Mutating a minibinder against a CaiF/GrlA family transcriptional regulator

How does a small protein grip a surface where charged, polar and oily side chains alternate along β-strands? Covering the oily groups is favorable, but any charge or backbone group stripped of water needs a new partner. This is the problem posed by a site on a CaiF/GrlA family transcriptional regulator from Enterobacteriaceae.

The target sequence is: MARKLKINPVIPECVADLKGYPLYIIVAYWGLRNNKTLTTTDVSRNFLITQQQSYDVLTYIYQEAQKQITATKRTLFNEHKRRISAFRILDIDKGILRTPKKRLHMPATTIYQLSQ

The starting binder, 93 residues long, is: EILKEYEKSKKIFKKYDFDSFVSKNARLVKEDKEVEYFYDKNGNLYSVYIFLAKIYKDKKGNKILITASLEVYKENGKIKIKFSIKINSFYYQ

The predicted pose of the binder on its target:
Amino acid sequence: MARKLKINPVIPECVADLKGYPLYIIVAYWGLRNNKTLTTTDVSRNFLITQQQSYDVLTYIYQEAQKQITATKRTLFNEHKRRISAFRILDIDKGILRTPKKRLHMPATTIYQLSQ
Amino acid sequence: EILKEYEKSKKIFKKYDFDSFVSKNARLVKEDKEVEYFYDKNGNLYSVYIFLAKIYKDKKGNKILITASLEVYKENGKIKIKFSIKINSFYYQ
């Protein structure tokens, strides 16, 4: 049975100082330092990883790392009127680069939506 | 037209006092705003999107993230408007 090849990511120069950290941290700093809106395709192209790997990294940042990485997710349209997920990295707790300390807890989310 | 509905909706969006969702002891430490215009292959505008994010911190270092979005888009020949506000609170222990 064929196995998927493991792809070693390319690290953009602007975050080369973070080589050796988990990829989600490197990608998060890449977004923060460059003030970029990140899509699955942007991360895939710049880190030379698959679309699935890129999606997994961005999803982890947004869903699992929110205690130390403050990120937003929104849905935008592409040129083919297809909705895509877009992320922005707003803040990273500098403690993420050290031995874990006390962590934030996320106790509540309130959502208001209006449609016409 | 989408732009006309966007301008009307933007006025409503701007009337919300987002600072009212946080305690008076919290301070705004970061704000992010984007406006995006989406065109089809023929150059016709089919969606306009505003996104606002604000991070507040209180004296204990707890964070409140407020995000708000307004989307005005065309779907099946009809103009649709979607407005949302999301509030996330992060507490240290």
């Amino acid at each position: 049975m064929a196995r998927k090849l493991k792809i070693n990511p390319v690290i953009p120069e602007c975050v080369a100082d973070l080589k050796g950290y988990p990829l989600y941290i490197i990608v998060a700093y890449w977004g923060l330092r460059n003030n970029k809106t990140l899509t699955t395709t942007d991360v895939s192209r710049n880190f030379l990883i698959t679309q699935q790997q890129s999606y997994d990294v961005l999803t982890y940042i947004y869903q699992e790392a929110q205690k130390q990485i403050t990120a937003t997710k929104r849905t935008l349209f592409n040129e083919h009127k297809r909705r895509i997920s877009a992320f922005r990295i707003l803040d990273i707790d500098k403690g993420i680069l050290r031995t874990p300390k006390k962590r934030l807890h996320m106790p509540a989310t309130t959502i208001y939506q209006l449609s016409q | 037209e989408i732009l006309k509905e966007y301008e009307k909706s933007k006025k409503i969006f701007k009337k919300y006092d987002f600072d009212s969702f946080v305690s008076k002891n919290a301070r705004l430490v970061k704000e992010d705003k984007e406006v995006e215009y989406f065109y089809d292959k023929n150059g016709n505008l089919y969606s306009v999107y505003i996104f606002l994010a604000k991070i507040y911190k209180d004296k204990k270092g707890n964070k409140i993230l407020i995000t708000a979005s307004l989307e005005v888009y065309k779907e099946n020949g009809k103009i649709k408007i979607k407005f949302s506000i999301k509030i996330n609170s992060f507490y240290y222990q």

Every structure here, and every gain, loss or tie, is a computational estimate and not a measurement. Each mutant is made from and compared with the current lead, initially the starting binder.

1. Y92, in the binder's terminal loop, rests against target L104. Is the mutant with Y to I at position 92 predicted to bind more tightly than the current lead? No, predicted binding is essentially unchanged, and the mutation is not kept. I92 finds no lasting partner, while binder L65 gains contact with target T72. The ring appears dispensable.

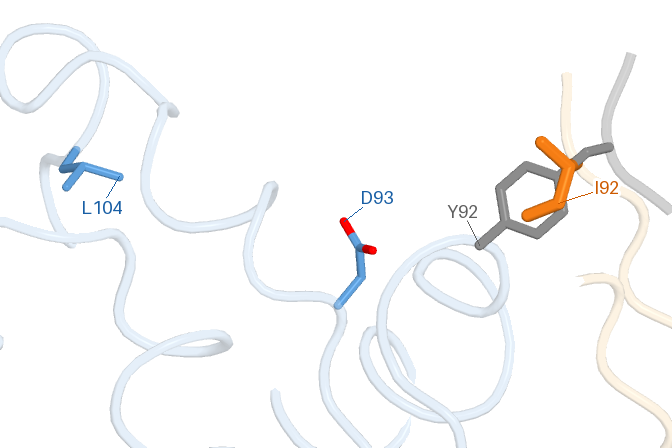
Y to I at binder position 92, with the old side chain gray, the new one orange, and target D93 and L104 blue. Throughout, dashed lines are the polar contacts of just the one model drawn; some don't hold up in repeat predictions, and the text doesn't count them.

2. Binder I85, in strand 4, pairs its backbone with target Y112 and also lies against that residue. Would you expect I to E at position 85, with Y to V at position 92 beside target L104, to loosen the binder's hold? Yes, the modelled hold loosens, and no reliable bound arrangement emerges. Since position 92 tolerates the similar isoleucine, a charge beside the target's aromatic ring is the likelier cause.

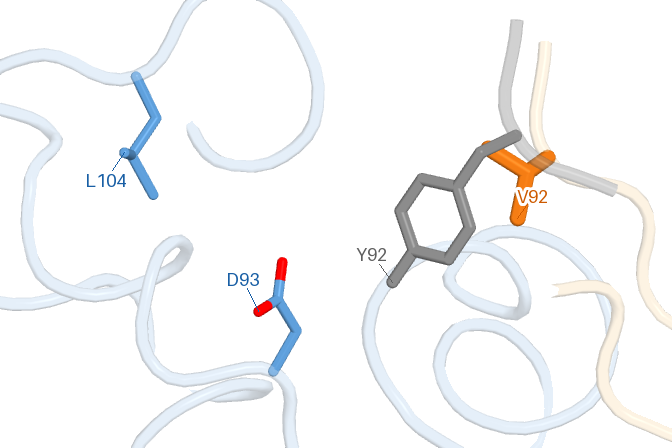
Y to V at binder position 92, with target D93 and L104.

3. In binder strand 2, Y46 touches target F77 and K81 and hydrogen-bonds to the N78 backbone; in strand 4, F83 meets target L114 through backbone pairing and packing. Do Y to Q at position 46 and F to T at position 83 give the target a stronger partner? No, a weaker one is predicted, with no dependable placement. Replacing rings with smaller polar groups probably sacrifices packing, though either mutation could be responsible.

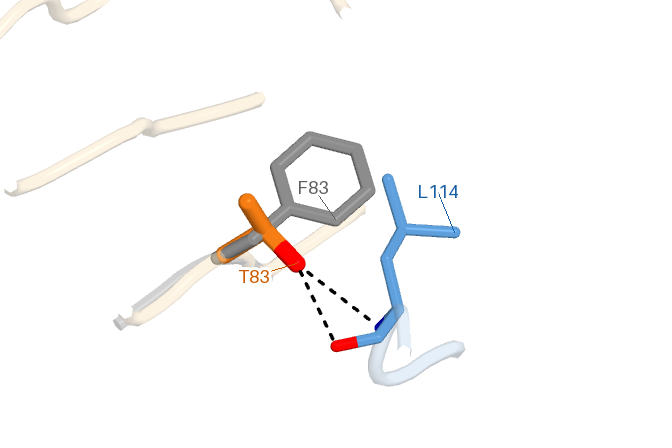
F to T at binder position 83, with target L114.

4. Binder S47, in strand 2, touches target F77. Does S to G at position 47 tighten predicted binding? No, it is essentially unchanged, and serine stays. Glycine makes no stable contact, and binder I55 and I81 lose their packing against target T70 and Q116, respectively. These contacts seem to contribute little.

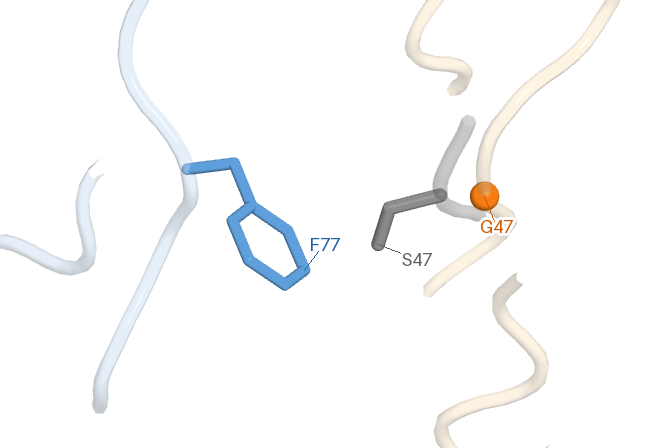
S to G at binder position 47, with target F77.

5. Binder F51, in strand 2, lies across target T72 and R74, while binder I85 sits against target Y112. Would F to L at position 51 and I to K at position 85 loosen the hold? Yes, the predicted hold loosens, and the binder's position becomes uncertain. Losing a flat ring beside arginine and putting a charge into a nonpolar contact are both plausible causes.

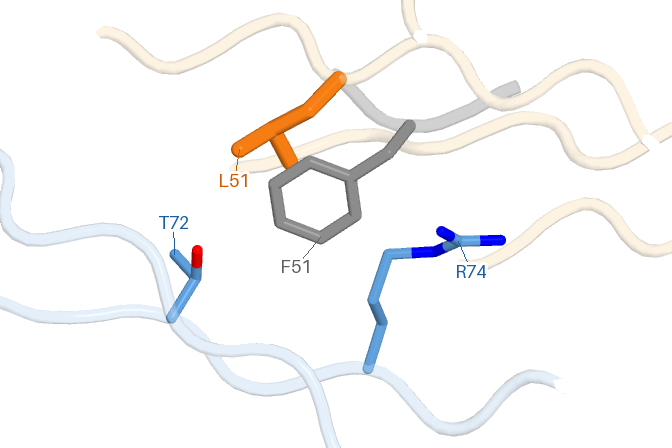
F to L at binder position 51, with target T72 and R74.

6. Binder K63, in strand 3, hydrogen-bonds to target T70 and forms a salt bridge with target D91. Does K to M at position 63 make a stronger partner? No, a weaker one is computed, without a well-defined complex. Methionine is similarly long but can make neither interaction, which suggests that the charged amino group matters here.

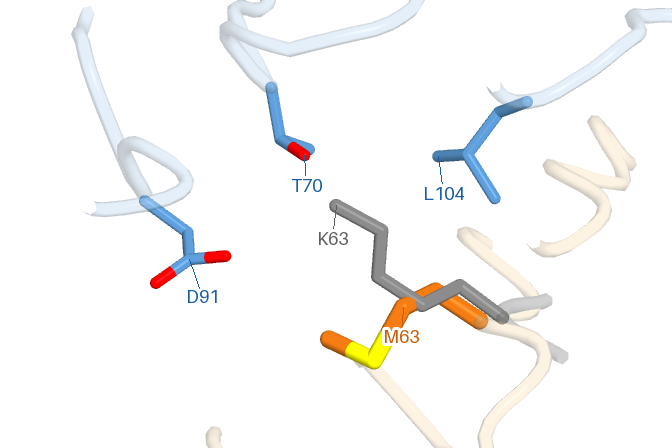
K to M at binder position 63, overlaid on the earlier design's pose, with target T70, D91 and L104.

7. Binder K86, in strand 4, hydrogen-bonds to target Y62 and touches T109. With K to L at position 86, and Y to W at position 92 beside target L104, is the mutant predicted to bind more tightly? No; predicted binding is weaker, and its geometry is unresolved. Leucine cannot donate the hydrogen bond and tryptophan may crowd the loop, but their effects cannot be separated.

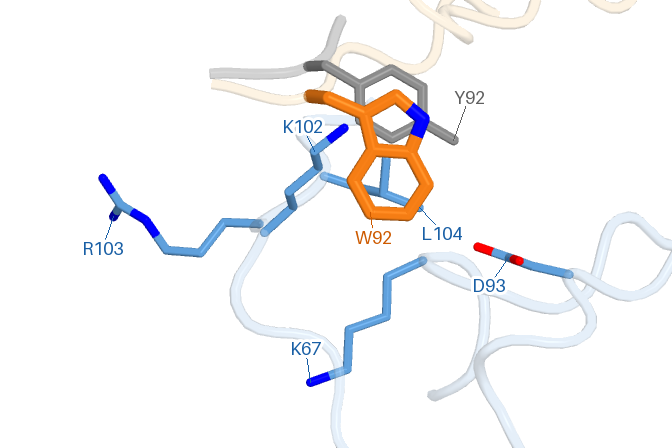
Y to W at binder position 92, with target K67, D93, K102, R103 and L104.

8. Binder I81, in strand 4, pairs backbones with target Q116 and nestles against it. Would you expect I to L at position 81 to loosen the hold? Yes, it loosens in the prediction, which cannot place the binder reliably. The contacts do not explain why so conservative a mutation costs anything.

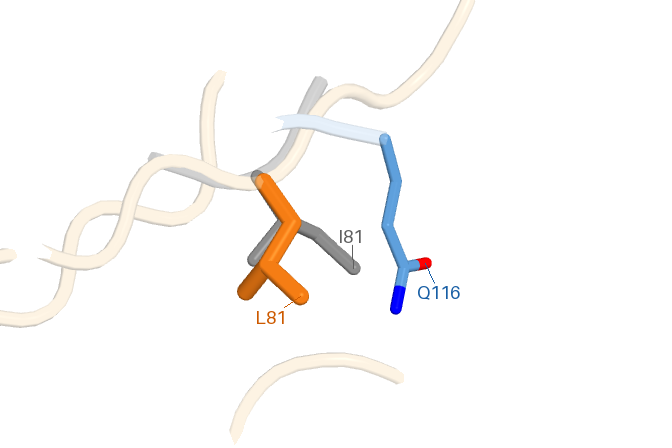
I to L at binder position 81, overlaid on the earlier design's pose, with target Q116.

9. In binder strand 2, Y46 contacts target F77, N78 and K81, and binder Y49 lies against target R74 and L76. Do Y to F at position 46 and Y to Q at position 49 give the target a stronger partner? Yes, a stronger one is predicted, and it becomes the current lead. F46 gives up the bond to N78 but keeps the ring's packing, Q49 hydrogen-bonds to the backbone of target T75, and binder D40 now touches target K81. The gain may come from satisfying a backbone group while preserving aromatic contact, although neither mutation is tested alone.

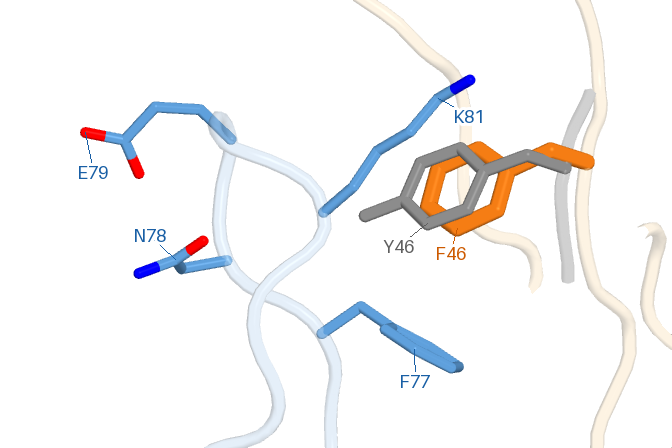
Y to F at binder position 46, with target F77, N78, E79 and K81.

10. Binder F46 now rests on target F77 and K81, while binder Y73, in strand 3, only grazes target R83. Do F to I at position 46 and Y to F at position 73 tighten predicted binding? No; it is far weaker, with no trustworthy bound structure. Given how little Y73 touches, suspicion falls on the loss of the ring at 46, though the tyrosine hydroxyl could matter within the binder.

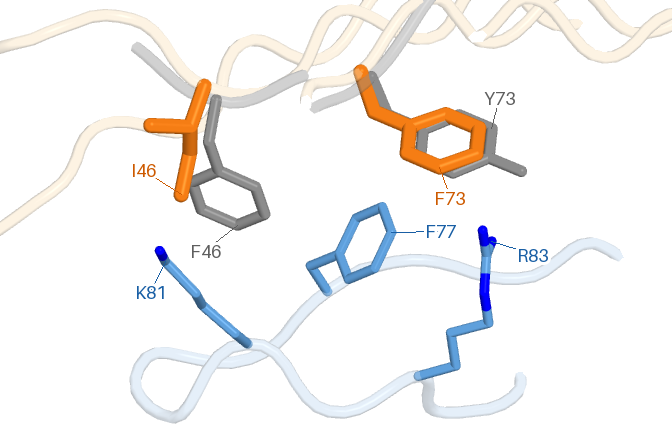
F to I at binder position 46 and Y to F at position 73, overlaid on the earlier design's pose, with target F77, K81 and R83.

11. Binder I55, in strand 2, contacts target T70 and L90. Would I to L at position 55 loosen the hold? No, it tightens the predicted hold, and this mutant becomes the current lead. L55 touches target T70 and D91, and the salt bridge to D91 passes from binder K63 to K57, while binder D40 leaves target K81. Moving a methyl branch apparently lets this patch settle into a better fit.

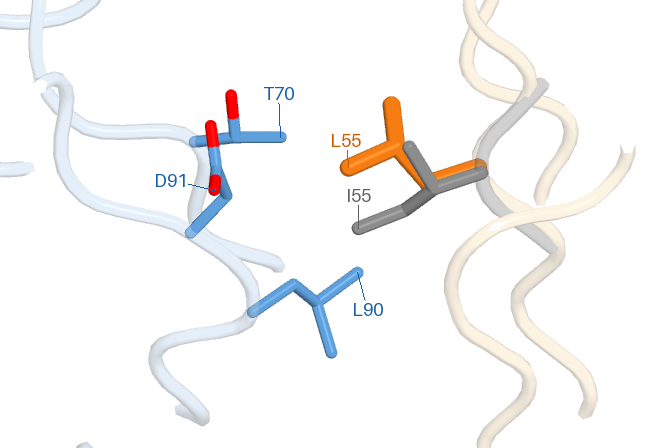
I to L at binder position 55, with the old binder overlaid on the new pose beside target T70, L90 and D91.

12. Binder F46 covers target F77 and K81, and binder F90, in strand 4, meets target L104 and M106. Do F to K at position 46 and F to Y at position 90 make a stronger partner? No, a weaker one is predicted. K46 has no persistent contact, and Y90 shifts to target H105. Contacts rearrange elsewhere too, with binder Y16 reaching target Y112 and binder D32 no longer packing against target R88. Lysine probably suits position 46 poorly, lacking a ring and bringing like charge near target K81, but Y90 may share the blame.

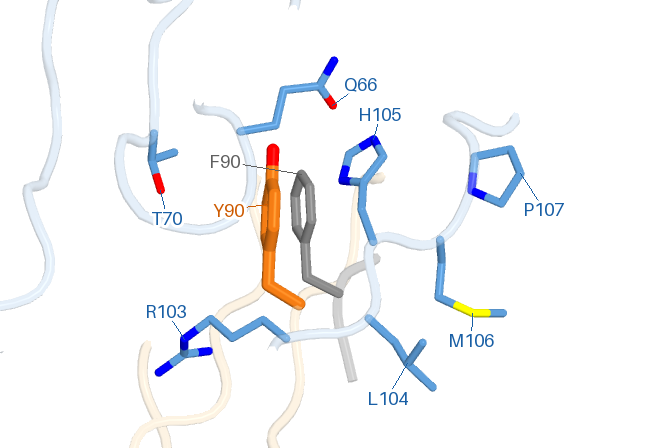
F to Y at binder position 90, with target Q66, T70 and R103 through P107.

13. Binder E36, in strand 1, forms a salt bridge with target R74, as binder E71, in strand 3, does with target R83. With E to D at position 36 and E to L at position 71, is the mutant predicted to bind more tightly? Yes, predicted binding is far tighter, making this the current lead. D36 keeps its bridge and adds contact with target L76, whereas L71 loses its bridge and just brushes target F77. Binder K41 also pairs backbones with target E79. A shorter acid and a less charged surface may allow a closer approach, though the credit belongs to the pair.

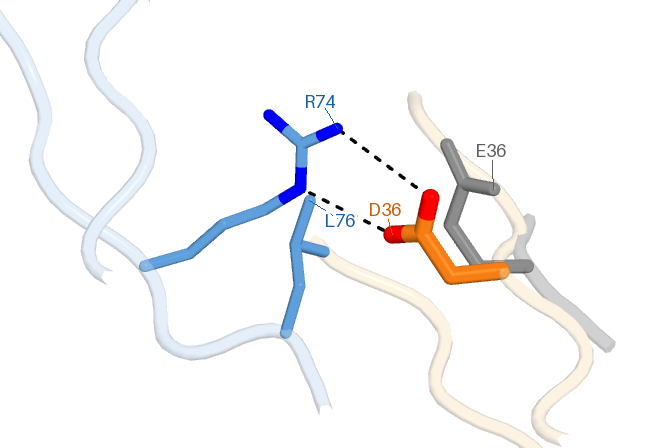
E to D at binder position 36, with target R74 and L76.

14. Binder A53, in strand 2, scarcely reaches target T72 and L90, and binder S89, in strand 4, skims target M106 through A108. Would A to E at position 53 and S to D at position 89 loosen the hold? Yes, the modelled hold loosens greatly. Yet E53 hydrogen-bonds to target T72 and bridges to R74, and D89 pairs backbones with target A108. Meanwhile, binder D32 and E34 lose packing against target R88, and E34 against R74. Perhaps the added acids disturb an already acidic cluster, or cost more to dehydrate than their bonds repay.

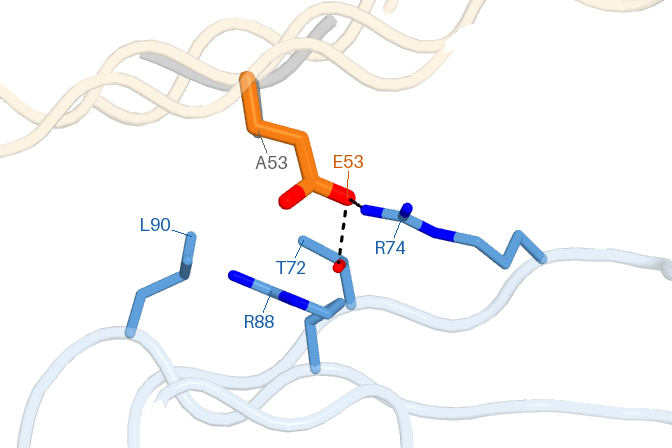
A to E at binder position 53, with target T72, R74, R88 and L90.

15. Binder V29, in strand 1, has no regular target contact, and K41, in a binder loop, pairs backbones with target E79. Do V to I at position 29 and K to E at position 41 make a stronger partner? No, an equivalent one is predicted, so neither is kept. I29 stays out of contact, while E41 retains the backbone bond, leans on target E79 and hydrogen-bonds to H80. The charge reversal is probably tolerated because the main chain does the work.

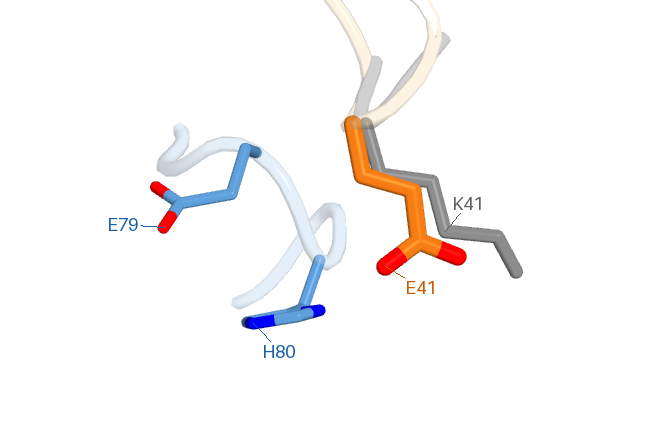
K to E at binder position 41, with target E79 and H80.

16. Binder K57, in strand 2, bridges to target D91, and binder I81 holds target Q116 by backbone pairing and packing. Do K to Q at position 57 and I to Q at position 81 tighten predicted binding? No; it is weaker. Q57 has no lasting contact, and Q81 still touches Q116 but loses the backbone bond. Either lost polar interaction could account for the decline.

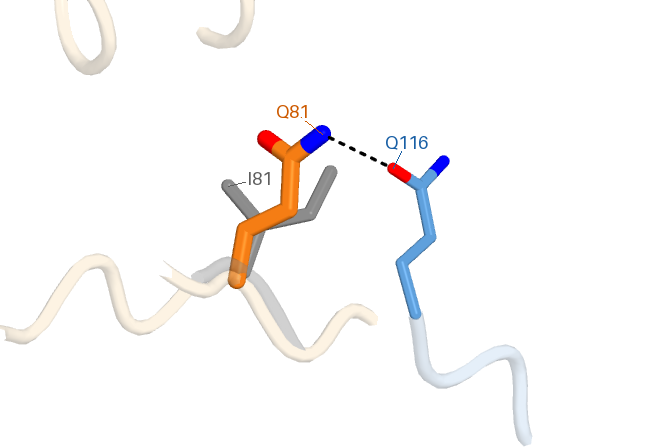
I to Q at binder position 81, with target Q116.

17. The current lead still has I81 paired with and resting against target Q116. Would you expect I to S at position 81 to loosen the hold? No, the predicted hold is about the same, and isoleucine stays. S81 loses the packing but keeps the backbone bond, and binder K41 gains contact with target H80. Pairing may matter more than bulk here, although that leaves leucine's result in an earlier lead unexplained.

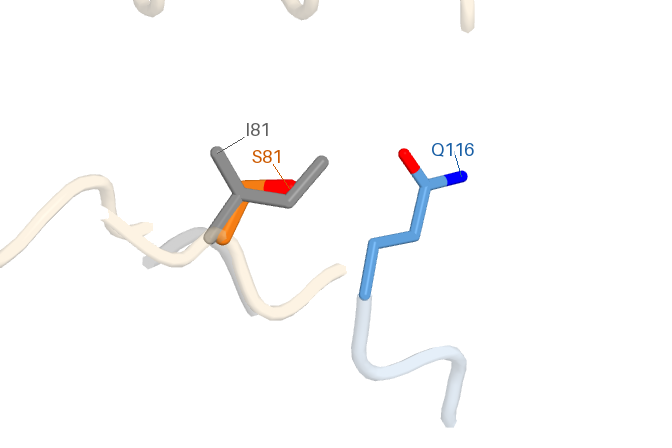
I to S at binder position 81, with target Q116.

18. Binder D19, in a loop, makes no consistent target contact, and binder K41 pairs backbones with target E79. Do D to K at position 19 and K to E at position 41 give the target a stronger partner? No, an equivalent one is computed, and the current lead stands. K19 remains unengaged, while E41 again keeps the pairing and adds contacts with target E79 and H80. Those additions seem to bring little net benefit.

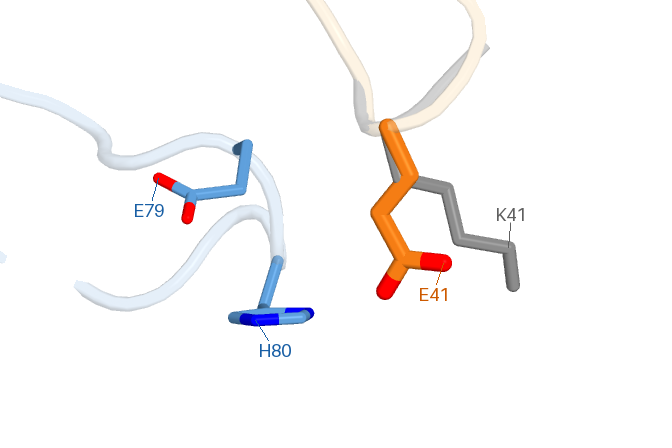
K to E at binder position 41, shown beside target E79 and H80.

19. Binder F38, in strand 1, sits against target L76 and F77, and binder I85 pairs backbones with target Y112. With F to Y at position 38 and I to M at position 85, is the mutant predicted to bind more tightly? No; predicted binding is far weaker. Both residues keep those contacts, and M85 adds packing against Y112, but binder F46 loses target F77. The new hydroxyl may disrupt the aromatic cluster, or methionine may support the strand less well than isoleucine.

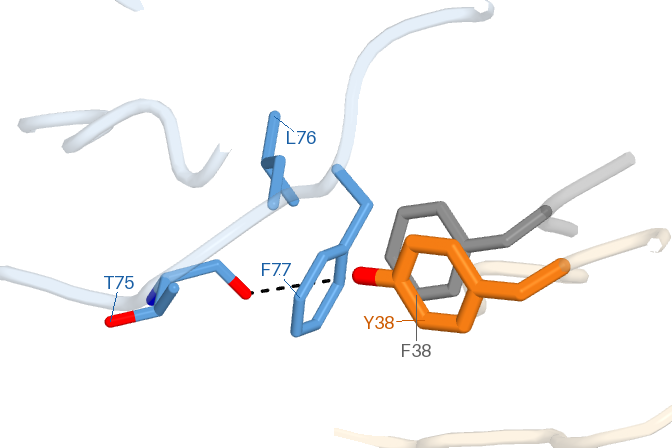
F to Y at binder position 38, with target T75, L76 and F77.

The best design overall is mutant 13, predicted to bind far better than the start. It carries E to D at position 36, Y to F at position 46, Y to Q at position 49, I to L at position 55 and E to L at position 71.

Its sequence is: EILKEYEKSKKIFKKYDFDSFVSKNARLVKEDKEVDYFYDKNGNLFSVQIFLAKLYKDKKGNKILITASLLVYKENGKIKIKFSIKINSFYYQ

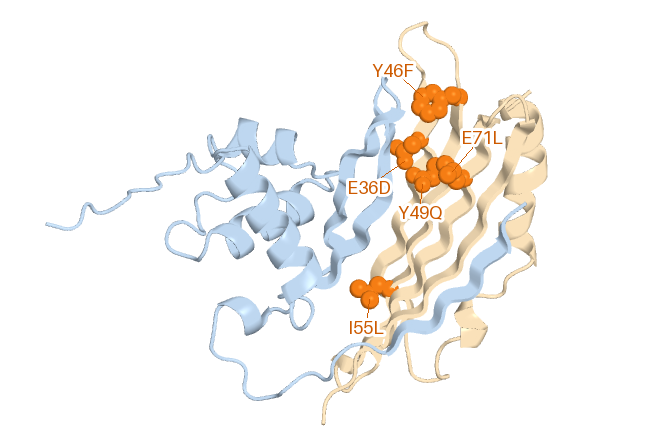
The whole final complex, with the target pale blue, the binder pale orange, and side chains that differ from the start as orange spheres.

What does this target want from a binder? The predictions favor backbone pairing from binder positions 81, 83, 85 and 87 to target Q116, L114, Y112 and T110. Isoleucine is the safest choice at 85, since every mutant replacing it fares worse, although each carries another mutation. Position 81 accepts isoleucine or serine. The predictions also favor phenylalanines at binder positions 38 and 46 around target F77, another at 51 against target T72 and R74, and glutamine at 49 to reach the target's T75 backbone, all inferred from paired mutations.

Among the charges, the modelled interface favors binder D32, E34 and D36 facing target R74 and R88, and binder K57 and K63, with leucine at 55, facing target D91 and T70. Binder position 71 need not keep its salt bridge, and positions 19, 29, 41, 47 and 92 each tolerate a substitution. The predictions argue against removing the ring at 46 or the amino group at 63, adding acids at 53 and 89 together, or combining tyrosine at 38 with methionine at 85. A new contact seems a poor trade when it unsettles the packing already in place.